# Side-chain changes in a nanobody against an ASCH domain-containing protein

The starting design was a 125-residue nanobody (VHH) set against a largely helical surface of an ASCH domain-containing protein from Erwiniaceae. None of these binders was made or assayed; all structures and binding effects are predictions.

Target sequence: MQYLEIVPRLIPAVRNGTKRHTIRWQEGAVRCGPLTYINQQDPSERLVVWVTEVKTMSLSQAADYLGMSAEWPDPIMLAGMREHYPAIELDSAVVIIHHLSPAATQARFDAGDV

Starting nanobody: DVQLVESGGGLVNPGGSLRLSCAASGRDFSKKLYGWFRQAPGKEREFVVAISYNDRTYDAVSLEGRFTISRDNAKNTVYLQINSLRPEDTAVYYCASGFPIFIPNPRDPDEWAYWGQGTLVTVSS

The two are predicted to dock like this:
């Protein structure tokens, strides 16, 4: 079973389907298929999502890739990422993990797509 | 660590004006989103206004432009100017902050990382 820790404040956006990706650095490998988000501060709170795509790129490329260049210029993105990864740099190789919402993941399980 | 301290609340007459302040501590003041929310007795917290790192603002449509956010990067302080006060503006006003990459919907209070303790505004009837 593959899982990722997530900070509590991001869980509502995963649950409601507005957060459909995560940017990770130097964490374990993730593959397509089921993934469990685990609340970092409450391990009993978990959400299952279905990973559809895993991409590796430099952090400096991530905003353009995600269509967020206007909202996340390099200094803004870097400051936010350093809250979780203090040593991250713009040339760090990050993994962008795309996934379905929990509701769409459940619908996939209900349809027998395992 | 990040702390937000609101001040400037109090009792005001209808039609009056008030300026609230939010002193922020911690790093990266100029790189964050800041927002004001309010909570009237018995109601959920309600979005008022927010300002981004580039001074772009987000307003609640129902408040008719009576609420103006600004900030002073030199003082690490965010302001809320409230004009034409009405009794229904009586609430505890909260300052909130977070990084833009973690707040895709600034109008949703659940997405904001850091909160002040609030300052009470009472508009007499």
């Amino acid at each position: 079973m593959q899982y990722l820790e997530i900070v509590p404040r991001l869980i509502p956006a995963v649950r409601n389907g507005t957060k459909r990706h995560t940017i990770r650095w130097q964490e374990g490998a993730v593959r397509c298929g089921p993934l469990t988000y685990i609340n970092q501060q409450d391990p009993s709170e978990r959400l299952v999502v279905w990973v559809t795509e895993v991409k590796t790129m430099s952090l400096s490329q991530a905003a353009d890739y995600l269509g967020m260049s206007a909202e996340w210029p390099d200094p803004i993105m870097l400051a936010g990422m350093r809250e979780h990864y203090p040593a991250i740099e713009l040339d760090s190789a990050v993994v962008i993990i795309h996934h379905l919402s929990p509701a769409a993941t459940q619908a996939r399980f209900d349809a027998g797509d395992v | 660590d990040v702390q937000l301290v609101e001040s400037g609340g109090g009792l005001v007459n209808p039609g009056g004006s008030l300026r609230l302040s939010c002193a922020a501590s911690g790093r990266d003041f100029s790189k964050k989103l800041y927002g004001w929310f309010r909570q009237a007795p018995g109601k959920e917290r309600e979005f008022v206004v927010a300002i981004s790192y580039n001074d772009r603002t987000y307003d609640a449509v129902s408040l008719e432009g009576r609420f103006t956010i600004s900030r002073d990067n030199a003082k690490n302080t965010v302001y809320l100017q409230i004009n034409s006060l009405r009794p229904e503006d009586t609430a505890v006003y909260y300052c909130a902050s977070g990084f833009p990459i973690f707040i895709p919907n600034p109008r949703d209070p659940d997405e904001w990382a850091y909160w002040g303790q609030g300052t009470l505004v009472t508009v007499s009837s």

Numbering runs sequentially along each chain, not by an antibody scheme, and all changes were in the binder.

The binder's CDR3 supplied most of the interface. Phe99, Pro100, Ile101 and Phe102 covered the target's helical stretch from Ile76 to His84, with Ile101 also reaching target Trp72. Further along the loop, Asp110 met target Pro12, Ala113 met target Arg9, and Tyr114 hydrogen-bonded to target Glu83. In CDR1, Lys31 lay against target Ile76 and Ala79. In CDR2, Tyr53 rested on target Glu71, Pro73 and Ile76 and hydrogen-bonded to the backbone of target Ala70.

## Phe99 to Arg

Changing Phe99 to Arg sharply lowered predicted affinity relative to the starting design. The ring had covered target Ala79, Gly80 and Glu83. Although arginine could in principle pair with that glutamate, the variant could not be placed reliably.

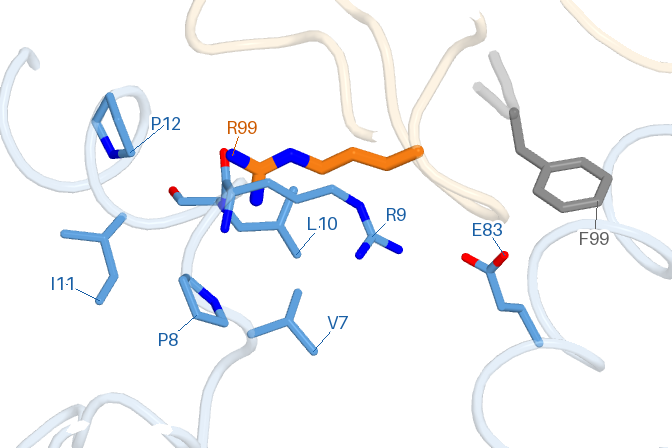
Phe99 (gray) to Arg (orange), overlaid on the earlier pose, with target residues including Arg9, Leu10 and Glu83 in blue. These views use one predicted model apiece and draw its polar contacts as dashes; only those that persist from model to model count as bonds in the text.

## Phe99 to Ile

The Phe99 to Ile variant ranked far worse than the starting design. No dependable pose emerged, suggesting that hydrophobicity alone could not replace the flat ring over target Gly80.

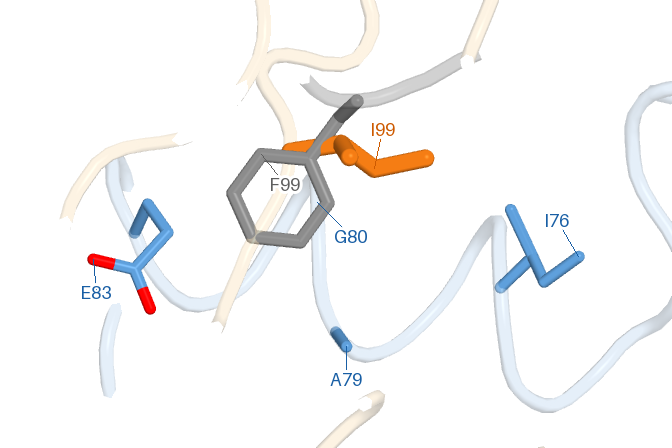
Phe99 to Ile, beside target Ile76, Ala79, Gly80 and Glu83.

## Lys31 to Leu

Predicted affinity rose with Lys31 to Leu, and this variant became the running best. Leucine kept the contacts with target Ile76 and Ala79, a nonpolar patch that probably suited it better than a charged residue. Elsewhere, binder Arg56 gained a salt bridge to target Glu71.

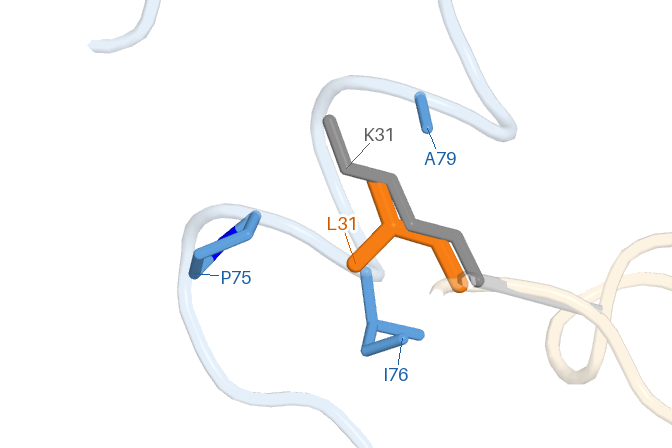
Lys31 to Leu, beside target Pro75, Ile76 and Ala79.

## Tyr53 to His and Ile101 to Met

Together, Tyr53 to His and Ile101 to Met ranked about level with the running best and were not kept. Histidine preserved the ring packing but lost the hydrogen bonds that tyrosine now made to the target backbone at Ala70 and Glu71. Methionine exchanged target Met81 for Ile76.

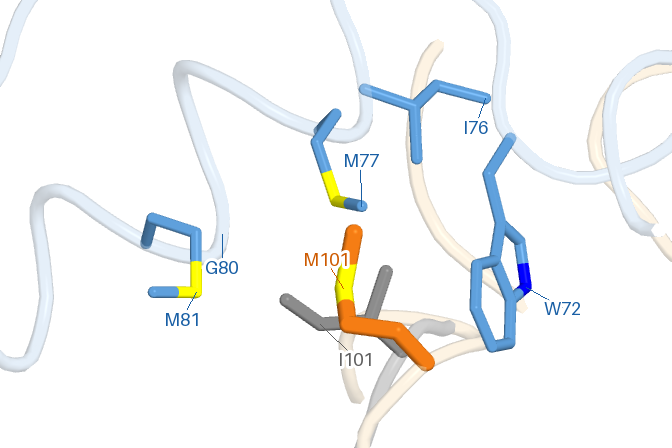
Ile101 to Met in the paired variant, with target Trp72, Ile76 and Met81.

## Ile101 to Met

Alone, Ile101 to Met left predicted affinity essentially unchanged and was set aside. Both side chains touched target Trp72, Met77 and Gly80, so methionine apparently fitted the same hydrophobic site. The comparison implied that His53 had also been roughly neutral.

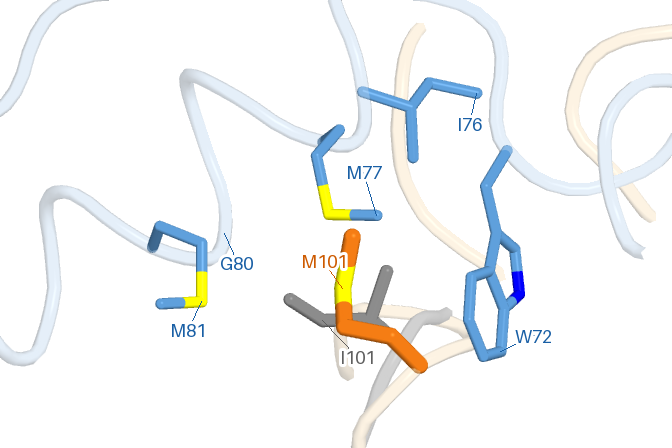
Ile101 to Met, among target Trp72, Ile76, Met77, Gly80 and Met81.

## Ala113 to Lys

By the model, Ala113 to Lys made binding about as likely as before, and the running best stood. Lysine stayed against target Arg9 and added a salt bridge to target Glu83. However, binder Tyr53 and Arg56 lost their polar links to target Glu71, possibly offsetting the gain.

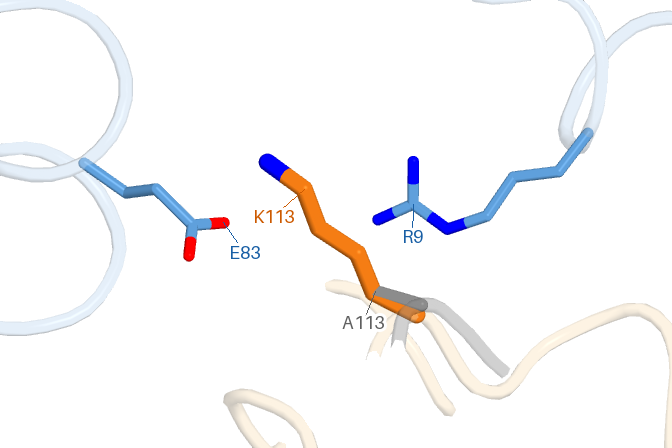
Ala113 to Lys, with target Arg9 and Glu83.

## Asn105 to Ser and Ala113 to Lys

Combining Asn105 to Ser with Ala113 to Lys made little difference to the ranking, and neither was retained. Asn105 in CDR3 had no lasting target contact, and serine only grazed target Thr18. Lysine again paired with target Glu83.

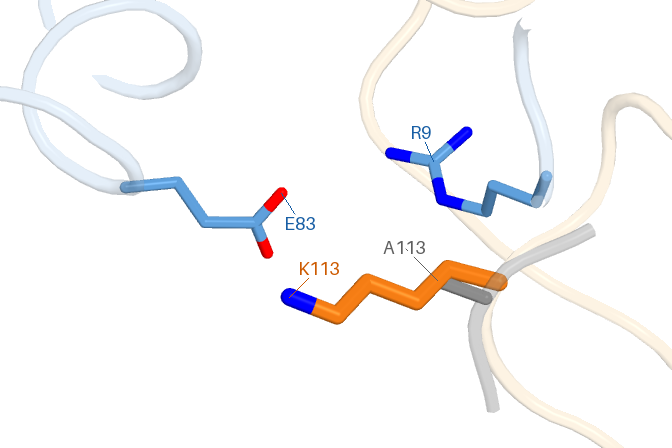
Ala113 to Lys in the paired variant, with target Arg9 and Glu83.

## Phe99 to Leu

Phe99 to Leu was expected to reduce affinity greatly. The ring's packing on target Ala79, Gly80 and Glu83 gave way to an uncertain placement. Like isoleucine, branched leucine may have fitted poorly against this part of the helix.

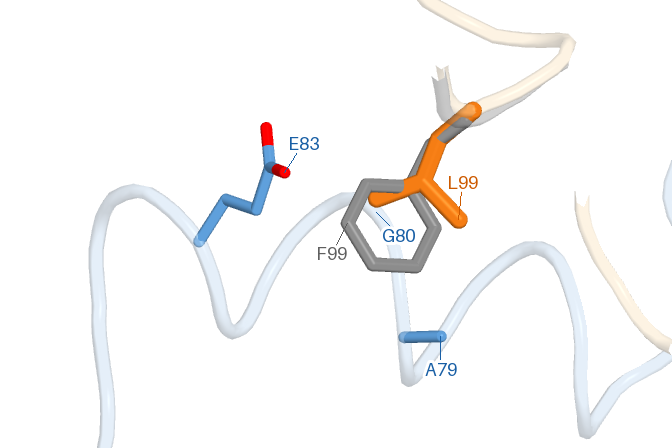
Phe99 to Leu, beside target Ala79, Gly80 and Glu83.

## Ile101 to Val

With Ile101 to Val, predicted affinity fell. Valine lost target Met81, as methionine had, but without reaching target Ile76, so it probably underfilled the site. New hydrogen bonds, including those from binder Asp108 to target Asn16 and Thr18, did not compensate.

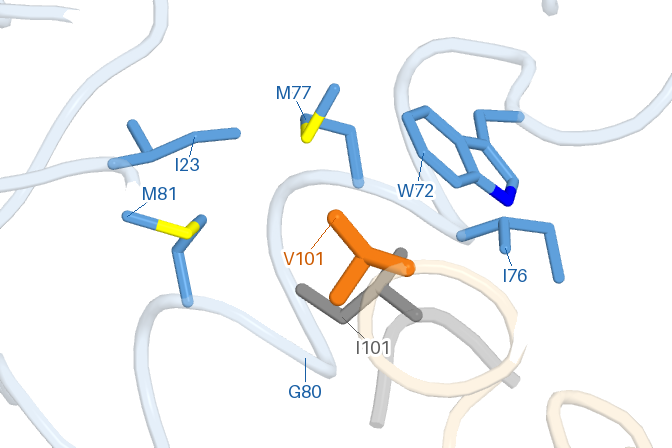
Ile101 to Val, among target Trp72, Met77, Gly80 and Met81.

## Arg56 to Asn

The Arg56 to Asn variant ranked alongside the running best without replacing it. This CDR2 position lost its salt bridge to target Glu71 and found no other stable partner, suggesting that the bridge contributed little.

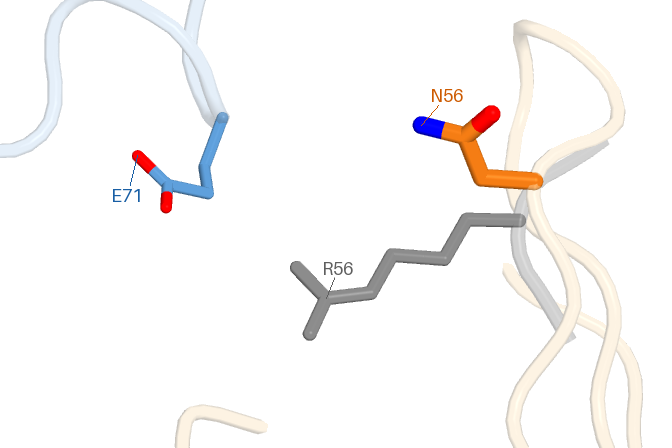
Arg56 to Asn, with target Glu71.

## Phe102 to Asn

Phe102 to Asn made the nanobody less likely to bind, by the model. Packing on target Gly80 and His84 was replaced by hydrogen bonds to the target's Gly80 backbone, Glu83 and His84. Polar groups must shed water to form such bonds, which may explain why they did not match the ring.

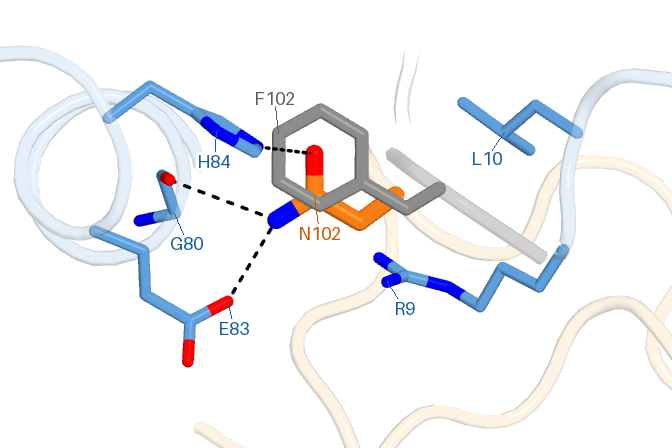
Phe102 to Asn, near target Gly80, Glu83 and His84.

## Phe99 to Ser

Predicted affinity held roughly steady with Phe99 to Ser, which was not carried forward. The ring packing disappeared, but the serine backbone hydrogen-bonded to target Glu83. That glutamate also gained a salt bridge from binder Lys32 while losing its bond to binder Tyr114. A small residue may have permitted a rearrangement that the bulkier replacements did not.

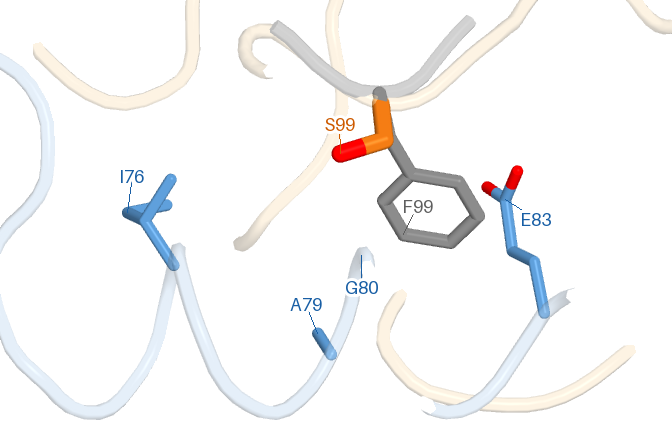
Phe99 to Ser, beside target Ile76, Ala79, Gly80 and Glu83.

## Tyr53 to Leu

Tyr53 to Leu ranked worse than the running best. Leucine retained only target Ile76, giving up the backbone hydrogen bonds and the packing on the target loop at Glu71 and Pro73.

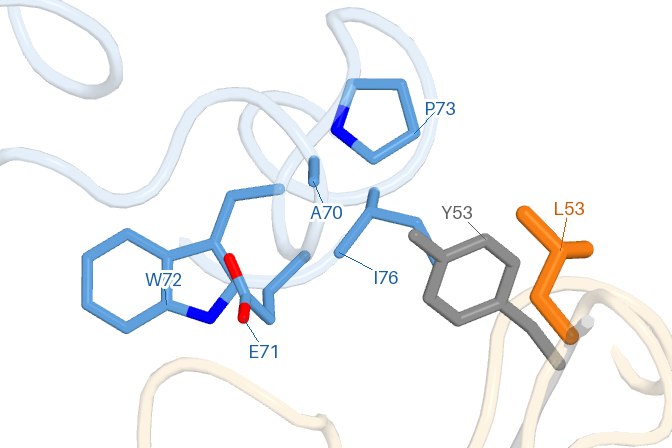
Tyr53 to Leu, with target Ala70, Glu71, Pro73 and Ile76.

## Tyr53 to Pro

Tyr53 to Pro had no clear effect on predicted affinity, so tyrosine stayed. Proline, like leucine, touched only target Ile76. The contacts therefore did not explain why the two fared differently.

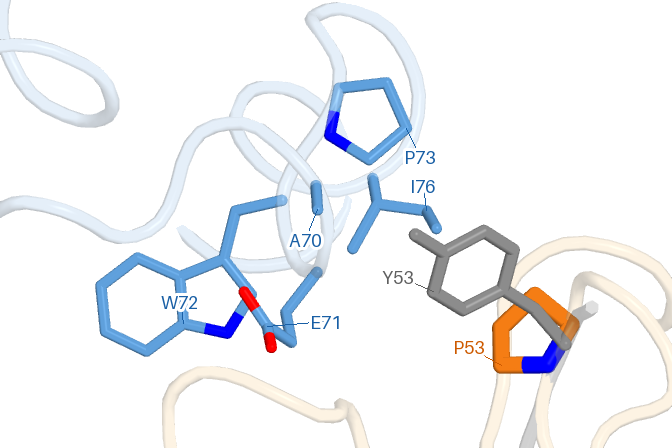
Tyr53 to Pro, with target Ala70, Glu71, Pro73 and Ile76.

## Phe102 to Gly and Asp110 to Tyr

Predicted affinity fell steeply when Phe102 to Gly accompanied Asp110 to Tyr. Glycine left target Gly80 and His84 and merely brushed target Arg9, while tyrosine made fuller contact with target Pro12. Loss of the Phe102 ring was a plausible cause, but neither change was examined alone.

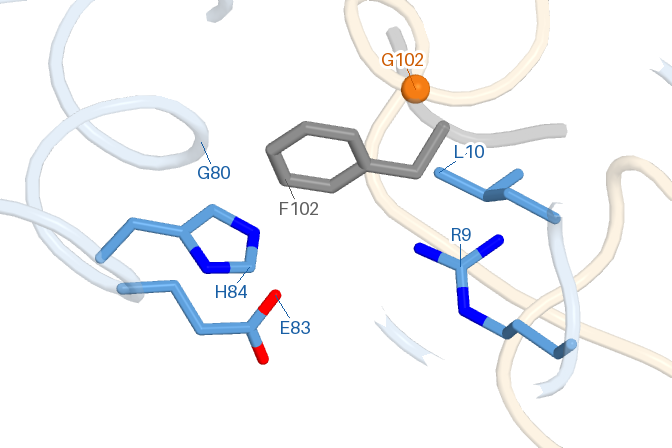
Phe102 to Gly, near target Arg9, Gly80 and His84.

## Glu111 to Pro and Ala113 to Lys

Glu111 to Pro with Ala113 to Lys was expected to enhance affinity, and both joined Leu31 in the running best. Glu111 in CDR3 had only skimmed target Arg9 and Ala13, whereas the proline backbone hydrogen-bonded to that arginine. Lysine paired with target Glu83 despite the nearby positive charge of target Arg9, and binder Phe102 reached target Leu10. Because Lys113 alone had been neutral, the gain appeared to require proline, which perhaps stiffened the loop. Whether it also required lysine remained open.

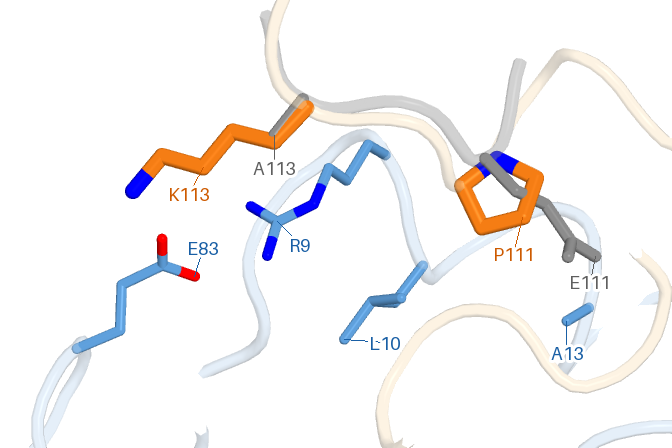
Glu111 to Pro and Ala113 to Lys, with target Arg9, Leu10, Ala13 and Glu83.

## Ile101 to Met, alongside Pro111 and Lys113

On this background, Ile101 to Met ranked better and entered the running best. Methionine again traded target Met81 for Ile76, and binder Pro100 settled against target Trp72. The same shifts had occurred when the change was neutral, so the contacts did not explain the gain, which may have depended on the altered CDR3.

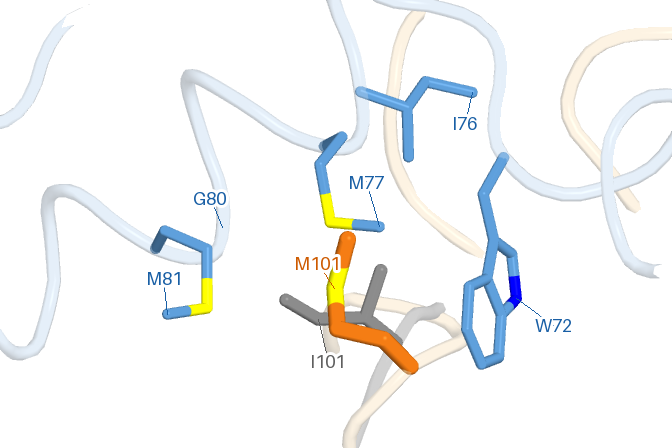
Ile101 to Met, among target Trp72, Ile76, Met77, Gly80 and Met81.

## Leu31 to Arg

By the model, Leu31 to Arg made binding far less likely. Leucine had rested on target Pro75 and Ile76, and the variant had no trustworthy pose. Together with the earlier lysine comparison, this suggested that the patch disfavored positive charge.

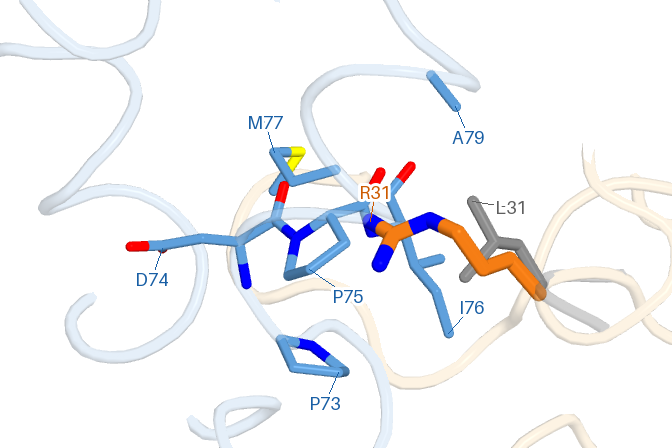
Leu31 to Arg, overlaid on the earlier pose, with target Pro75, Ile76 and Ala79.

## The final design and what the predictions favor

The overall best design carried Lys31 to Leu, Ile101 to Met, Glu111 to Pro and Ala113 to Lys. It ranked far better than the start, and its interface was predicted with confidence.

Final nanobody: DVQLVESGGGLVNPGGSLRLSCAASGRDFSLKLYGWFRQAPGKEREFVVAISYNDRTYDAVSLEGRFTISRDNAKNTVYLQINSLRPEDTAVYYCASGFPMFIPNPRDPDPWKYWGQGTLVTVSS

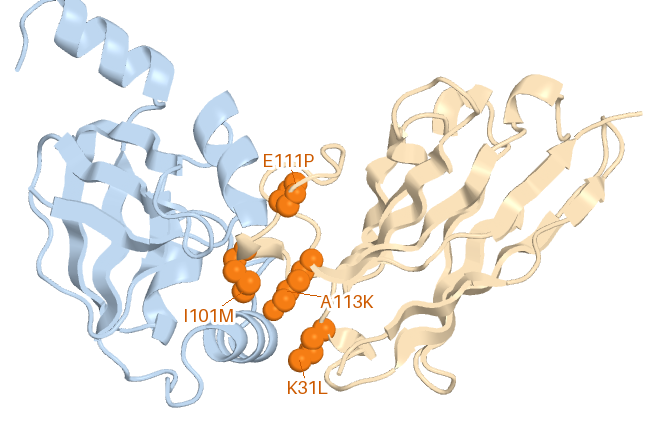
The final complex, with the target pale blue, the binder pale orange and the changed side chains as orange spheres.

The predictions favor a binder that covers the target surface from Trp72 to His84 with mainly nonpolar side chains. On the binder, this means leucine at 31, phenylalanine at 99 and 102, and a hydrophobic residue larger than valine at 101, with methionine preferred once Pro111 and Lys113 are present. That pair engages target Arg9 and Glu83. Binder position 53 accepts tyrosine, proline and apparently histidine, and position 99 tolerates serine.

The predictions disfavor positive charge at binder position 31, arginine, leucine or isoleucine at 99, leucine at 53, and removal of the ring at 102. Extra hydrogen bonds or salt bridges did not reliably raise predicted affinity, so they are no dependable substitute for well-fitted nonpolar packing.